Substitutions in a minibinder against a bacterial KTSC domain-containing protein

The target is a bacterial KTSC domain-containing protein: MPYANYTSKEVESKGEAIYEQQIRDKVEPKDKGKFLVIDIETGEYEIDYDDLLATKRMLARFPNAVLYGLRIGFPSAYRLGGRFAVKQ

The starting minibinder is: MKIIFKNRGGRIYVYAKNEKGNEAKVITEILPDGTVIFTLMYPTDMSEKTEEEIEKKFGKNVKKIAKKFLEFRKKVKKNPKIKEKIIEVN

Predicted structure:
């Protein structure tokens, strides 16, 4: 579960802090409008115009990531919920 | 609850929308062995109660959703002009 050790508020607060302190100055000048996803446990991030691609790349690197997502330079944000695997 | 499949430029997007209009995005992945993985993504302003409702209904119906997703994907490959399919799950 992506939220096993965190409340929704904790994910939001940690993600916002990581973005503000470590990422914003690097990305806002050049990447406004792109989706950014942050693993709050490692501080690693991925950026893409496509929010699904950024998220897929992050989960490929860190399958157990606790993710906070936002549009760079815009107020909207997202968090990941349940993950379901369906064998065929 | 509605599960919405949209074809945008050959890529299939998936959404789960409850009766009140609250909507989650669904990240899809198909593994080499054929396993379908769904990961739900919620706006941070959605309440945890609404997240739990959507997640429970999605999980209860996940085999049907995967079957319909794969069917839609096959149809879009045969006819790329197919743009959308909506299914109802409870």

All structures and binding effects here are computed predictions, plausible but unmeasured.

Trial 1. Once Thr44Val/Glu55Asp is made in the binder, the predicted interaction is preserved. Val44 loses threonine's side-chain hydrogen bond to target Ala77 but keeps the backbone pairing, and Asp55 still bonds to target Gly82. Only improvements carry forward, so the starting sequence remains the working design.

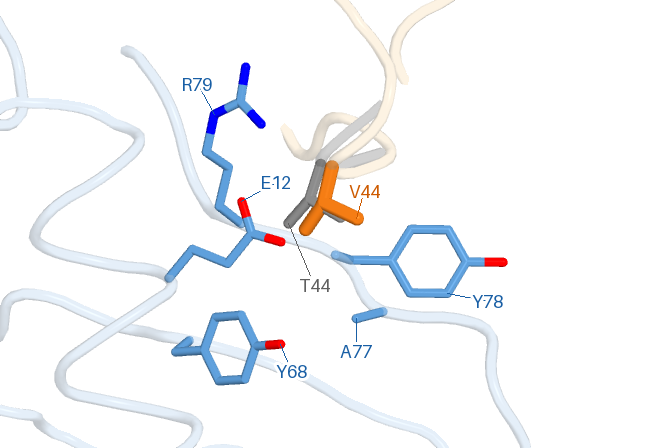
Thr44Val near target Ala77 and Tyr78, with the old side chain gray, the new one orange and target residues blue. Each close-up shows one of several predicted models, with close polar atoms joined by dashes; the text counts only contacts that most of the models share.

Trial 2. Met41Arg/Glu55Asp likely leaves complex formation unaffected. Arg41 gives up contact with target Phe35 but forms a salt bridge to Asp51 and still lies against Tyr78 and Leu80. The charge pairing may offset the lost packing.

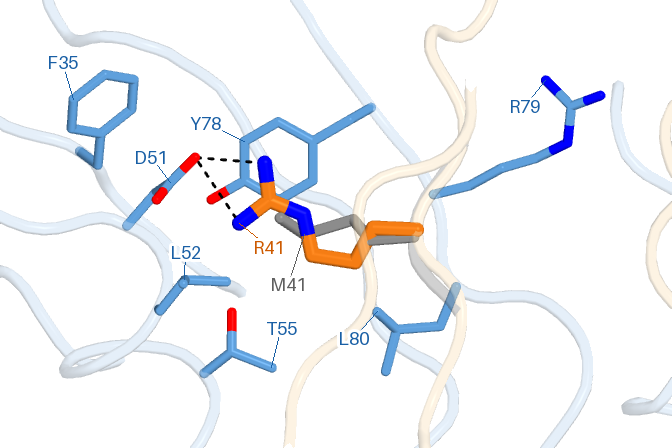
Met41Arg among target Phe35, Asp51, Tyr78 and Leu80.

Trial 3. Should Arg11His/Phe58Val be adopted, the target is expected to be held about as tightly. His11 loses the salt bridge to target Asp50, which seems dispensable in this design, while the smaller Val58 still reaches target Phe84.

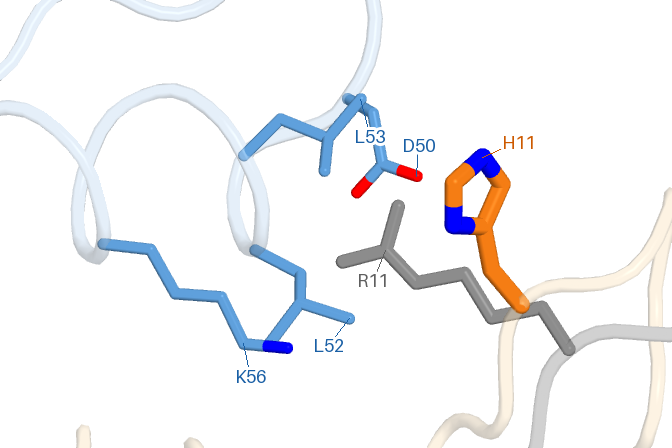
Arg11His near target Asp50, Leu52 and Leu53.

Trial 4. The predicted effect of Lys25Arg/Val36Glu on binding is neutral. Arg25 maintains the salt bridge to target Asp51. Glu36 keeps the backbone pairing with target Val86 and adds a hydrogen bond to Gln88, without evident benefit.

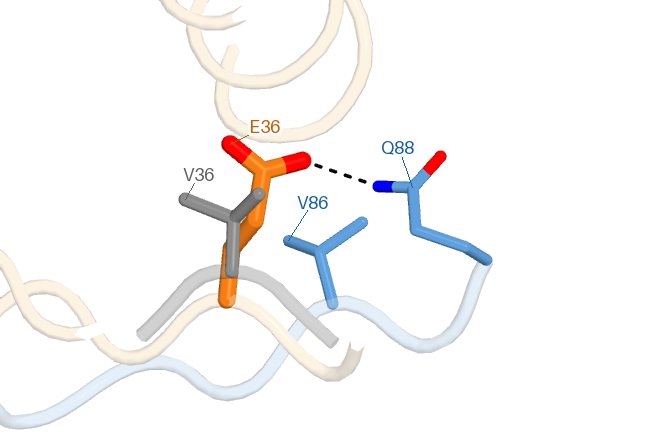
Val36Glu beside target Val86 and Gln88.

Trial 5. With Arg11Lys/Thr35Gly/Val36Leu in place, the modelled interaction is much as before. Lys11 still pairs with target Asp50, and Leu36 with the backbone of target Val86. Gly35 sheds packing against target Ala85 and Lys87, suggesting that those contacts contribute little.

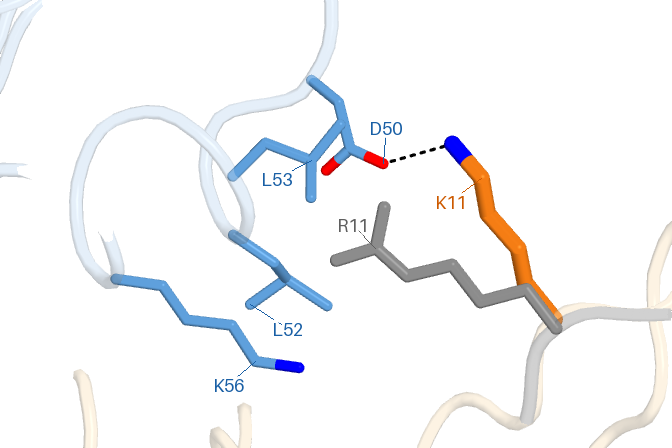
Arg11Lys near target Asp50 and Leu52.

Trial 6. Tyr13Lys/Phe58Tyr is predicted to make little difference to complex formation. Lys13 forms a salt bridge with target Asp50, and Tyr58 retains contact with target Phe84. Binder Arg11 already pairs with that aspartate, which may make another positive charge redundant.

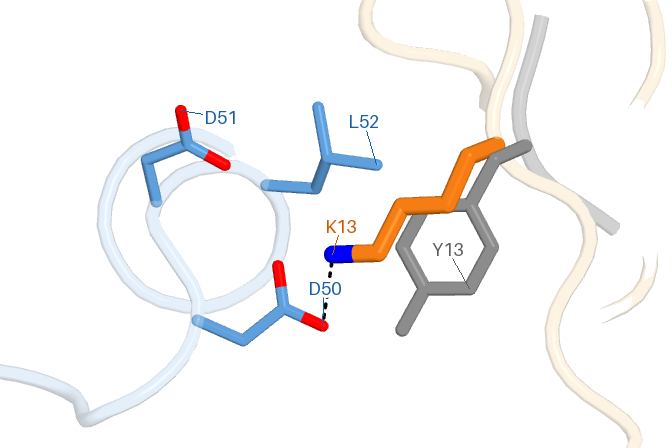
Tyr13Lys near target Asp50, Asp51 and Leu52.

Trial 7. If Thr35Val/Ile37Val is adopted, the predicted grip on the target stays about the same. Both valines are beta-branched, like the residues they replace, a shape that suits a strand. Between them they preserve the contacts with target Arg83, Ala85 and Lys87.

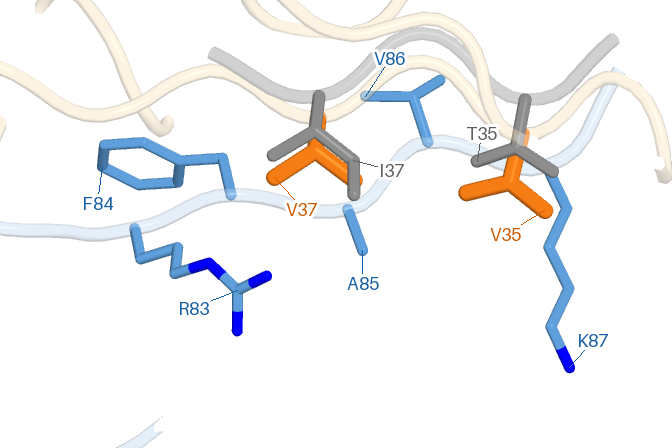
Thr35Val/Ile37Val along target Arg83, Ala85 and Lys87.

Trial 8. Judged against the working design, Lys25Arg/Ile37Asn/Pro43Val has a neutral computed effect. Arg25 and Val43 keep their respective target partners, Asp51 and Tyr78. Asn37 only grazes the target, so a hydrophobic side chain appears optional there.

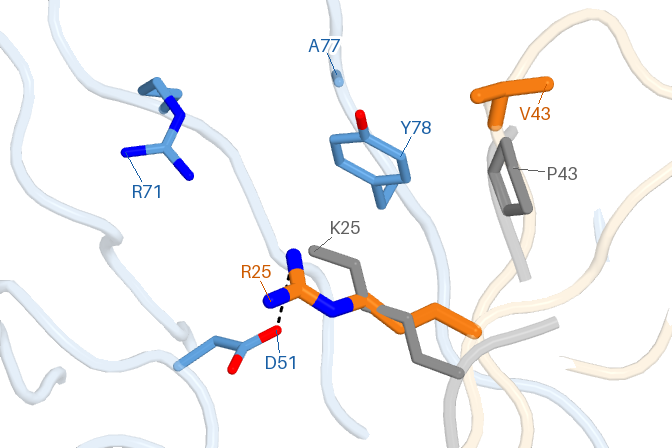
Lys25Arg/Pro43Val with target Asp51, Arg71 and Tyr78.

Trial 9. Once Ile27Leu/Thr39Tyr is made, the predicted interaction is greatly strengthened. Where Thr39 touched target Leu80, the larger Tyr39 reaches Leu52 and Leu59 on the target's helix and Arg83 on its strand. Leu27 shifts from target Thr55 toward Asp51, and binder Arg11 gains a salt bridge to that aspartate. The aromatic ring plausibly fills space between helix and strand, though neither substitution is tested alone. Both enter the working design.

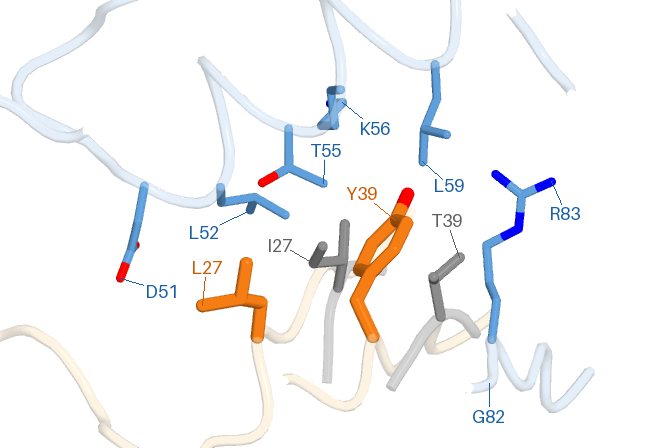
Ile27Leu/Thr39Tyr among target Asp51, Leu52, Leu59 and Arg83.

Trial 10. Arg11Asn/Leu70Ser likely disfavors complex formation. The short, uncharged Asn11 loses the salt bridges to target Asp50 and Asp51, while Ser70 trades packing against target Gln88 for a hydrogen bond. Arg11 may matter more now that it engages both aspartates.

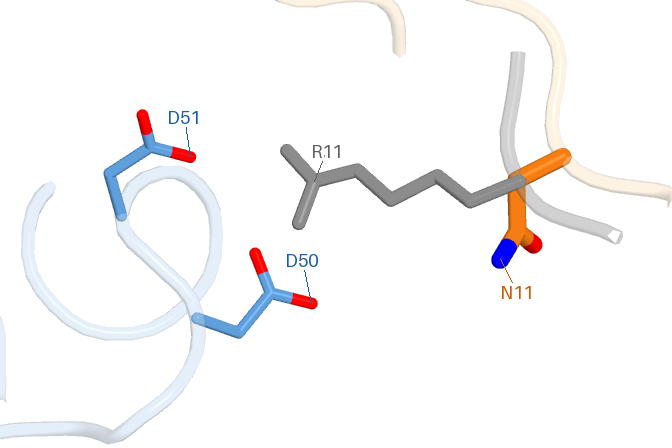
Arg11Asn near target Asp50 and Asp51.

Trial 11. Should Phe38Trp/Leu70Tyr be adopted, the target is expected to be held more weakly. Trp38 still meets target Phe84, and Tyr70 target Gln88. Small shifts occur elsewhere, but the contacts do not clearly explain the decline.

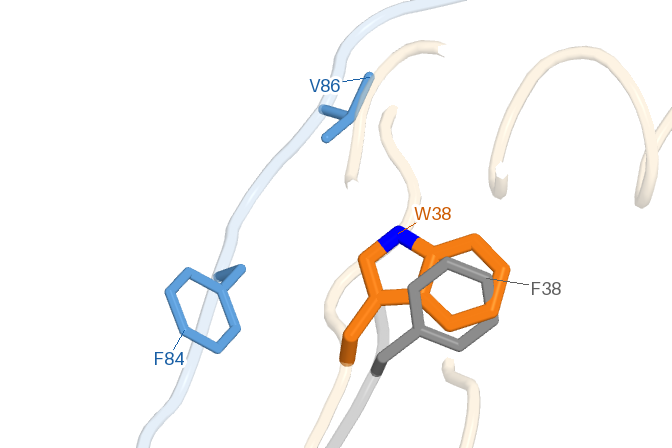
Phe38Trp beside target Phe84 and Val86.

Trial 12. The effect of Glu23Lys/Leu27Ile/Glu29Leu is a large reduction in predicted binding. Leu29 cannot keep glutamate's salt bridge to target Lys56, and binder positions 29 and 39 both leave target Leu52. With isoleucine back at 27, binder Arg11 also loses target Asp51. Position 23 makes no lasting contact either way, so a disturbed fit along the target's helix is the likelier cause.

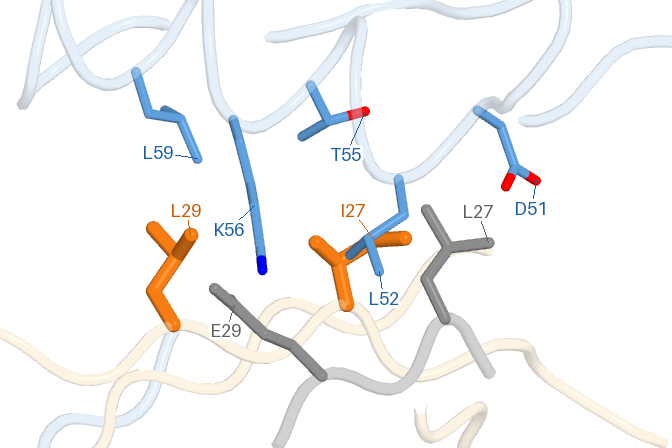
Leu27Ile/Glu29Leu facing target Leu52, Lys56 and Leu59.

Trial 13. Once Arg11Lys/Glu55Pro is made, the modelled interaction is severely undermined. Lys11 holds target Asp50 but not Asp51, and Pro55 loses the hydrogen bond to target Gly82. Proline also lacks a backbone amide hydrogen and may distort the binder's helix, where aspartate was tolerated earlier.

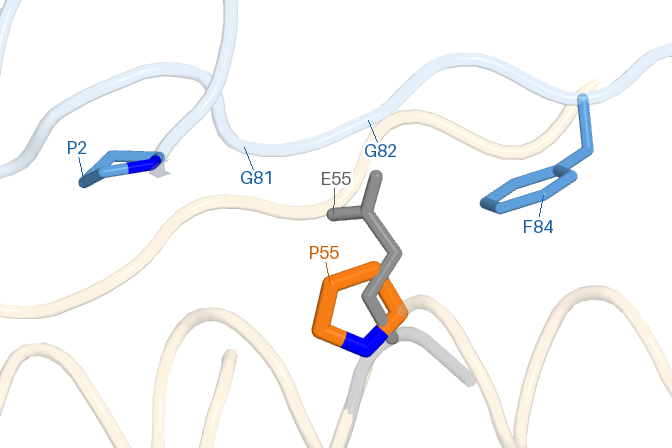
Glu55Pro near target Gly81, Gly82 and Phe84.

Trial 14. Val36Phe/Phe38Arg is predicted to strongly disfavor complex formation. Both positions keep their backbone hydrogen bonds, but Arg38 no longer rests against target Phe84. A charge probably suits this hydrophobic patch poorly, although the bulk of Phe36 may contribute.

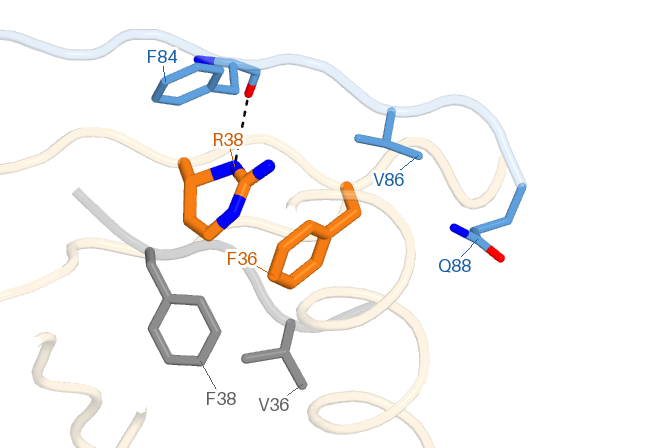
Val36Phe/Phe38Arg along target Phe84, Val86 and Gln88.

Trial 15. Should Met41Trp/Tyr42Phe/Pro80Gly be adopted, the target is expected to be held more tightly. Trp41 keeps methionine's contacts, extends to target Val37, Leu67, Tyr68 and Gly69, and hydrogen-bonds to target Thr55. Phe42 retains backbone pairing with target Arg79, and binder position 80 has no stable contact. The gain probably reflects the indole filling a largely hydrophobic pocket, though it is not isolated. All three substitutions join the working design.

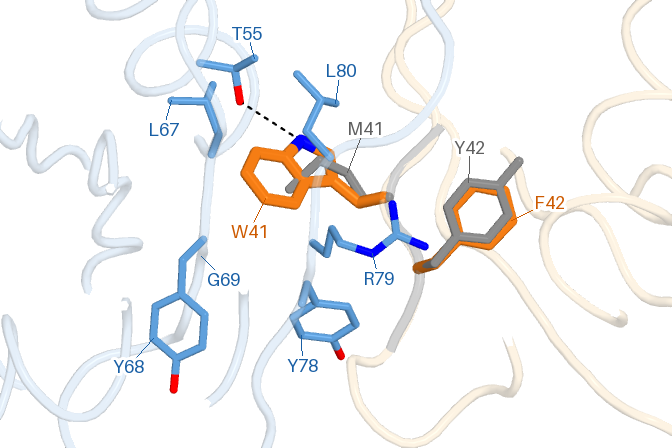
Met41Trp/Tyr42Phe among target Thr55, Leu67, Tyr78 and Arg79.

Trial 16. The computed effect of Arg11Ser/Glu29Trp is a steep reduction in binding. Ser11 loses target Asp50 and Asp51, while Trp29 still touches target Leu52 and Lys56 but forms no salt bridge. Added bulk apparently cannot replace these charge pairs.

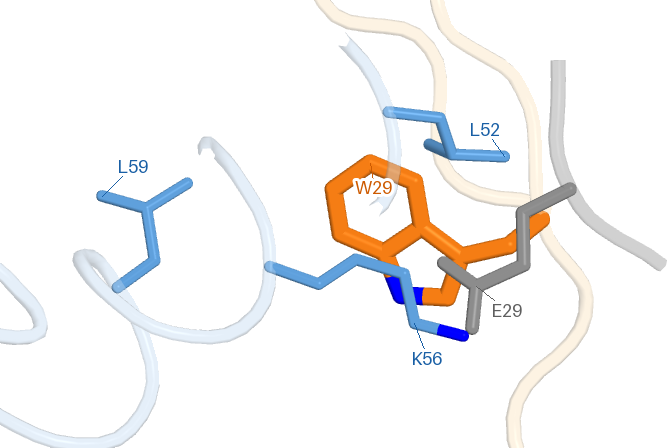
Glu29Trp facing target Leu52, Lys56 and Leu59.

Trial 17. With Asn22Asp/Trp41Leu in place, the predicted interaction is greatly weakened. Leu41 reaches only target Tyr78 and Leu80, giving up the rest of the pocket and the hydrogen bond to Thr55. Binder position 22 has no consistent contact, which points to the missing tryptophan as the cause.

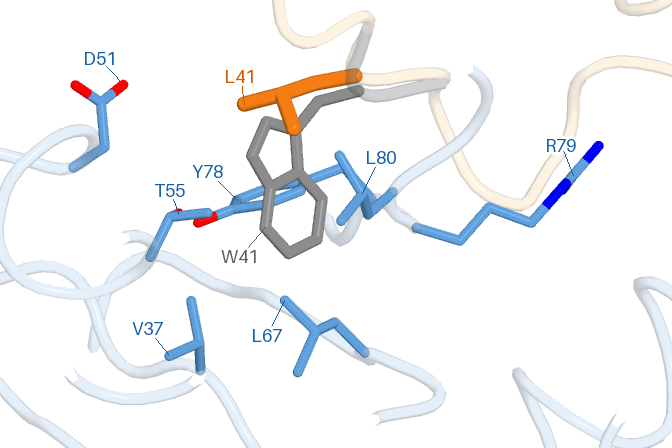
Trp41Leu among target Val37, Thr55, Tyr78 and Leu80.

Trial 18. Val36Leu/Val62Ile likely leaves complex formation unchanged. Leu36 maintains backbone pairing with target Val86, and Ile62 covers target Phe84 and Val86 as valine did. The slightly larger side chains find no new partners.

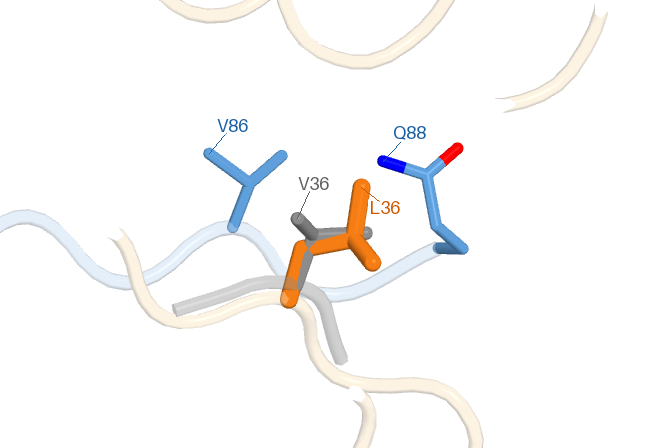
Val36Leu beside target Val86 and Gln88.

Trial 19. If Leu27Gly/Tyr39Ser is adopted, the target is predicted to be held far more weakly. Gly27 merely brushes target Leu52. Ser39 hydrogen-bonds to target Arg83 but loses Leu52, Thr55 and Leu59, supporting the inference that the target's helix needs substantial side chains against it.

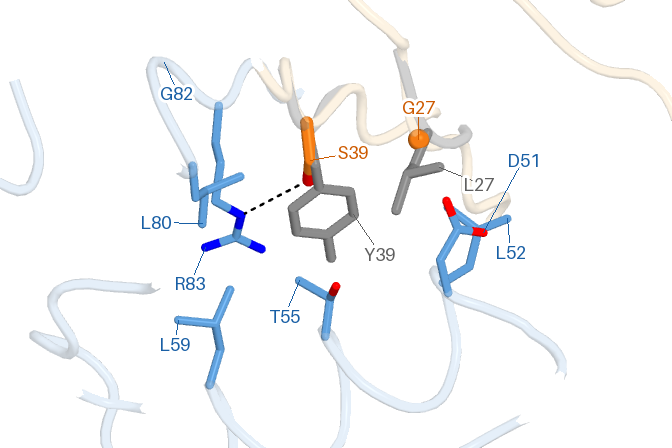
Leu27Gly/Tyr39Ser near target Leu52, Thr55, Leu59 and Arg83.

The best design carries Ile27Leu/Thr39Tyr/Met41Trp/Tyr42Phe/Pro80Gly and is predicted to bind far better than the start, with a confidently modelled interface: MKIIFKNRGGRIYVYAKNEKGNEAKVLTEILPDGTVIFYLWFPTDMSEKTEEEIEKKFGKNVKKIAKKFLEFRKKVKKNGKIKEKIIEVN

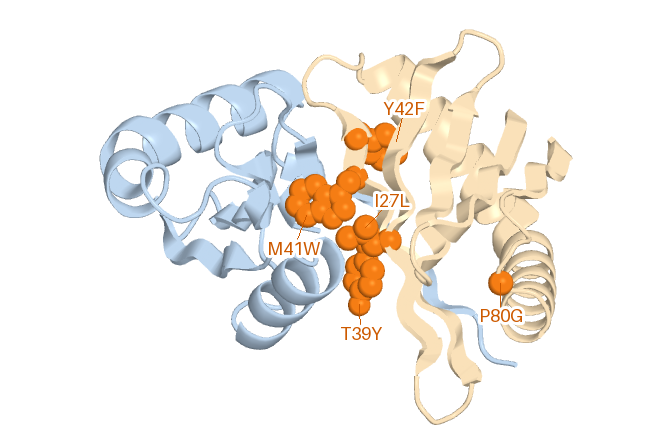
The final complex, with the target pale blue, the binder pale orange and side chains that differ from the start as orange spheres.

The predictions favor a binder strand that pairs through the backbone at positions 36, 38, 40 and 42 with the target's stretch from Arg79 to Val86. From that strand, large aromatics appear to carry the packing: Trp41 in the pocket around target Phe35, Leu67 and Tyr78, and Tyr39, helped by nearby Leu27, against the target's helix. Complementary charges surround this core, with binder Arg11 and Lys25 facing the target's Asp50 and Asp51 patch, and binder Glu29 facing target Lys56. Hydrophobic binder residues at 38, 58 and 62 cover target Phe84.

Binder positions 35 and 37 look tolerant, and extra peripheral polar contacts bring no predicted gain. Although the substitutions come in groups, the predictions argue against shrinking positions 27, 39 or 41, removing the charges at 11 and 29, replacing Phe38 with a charged or bulkier residue, and putting proline into the helix at 55.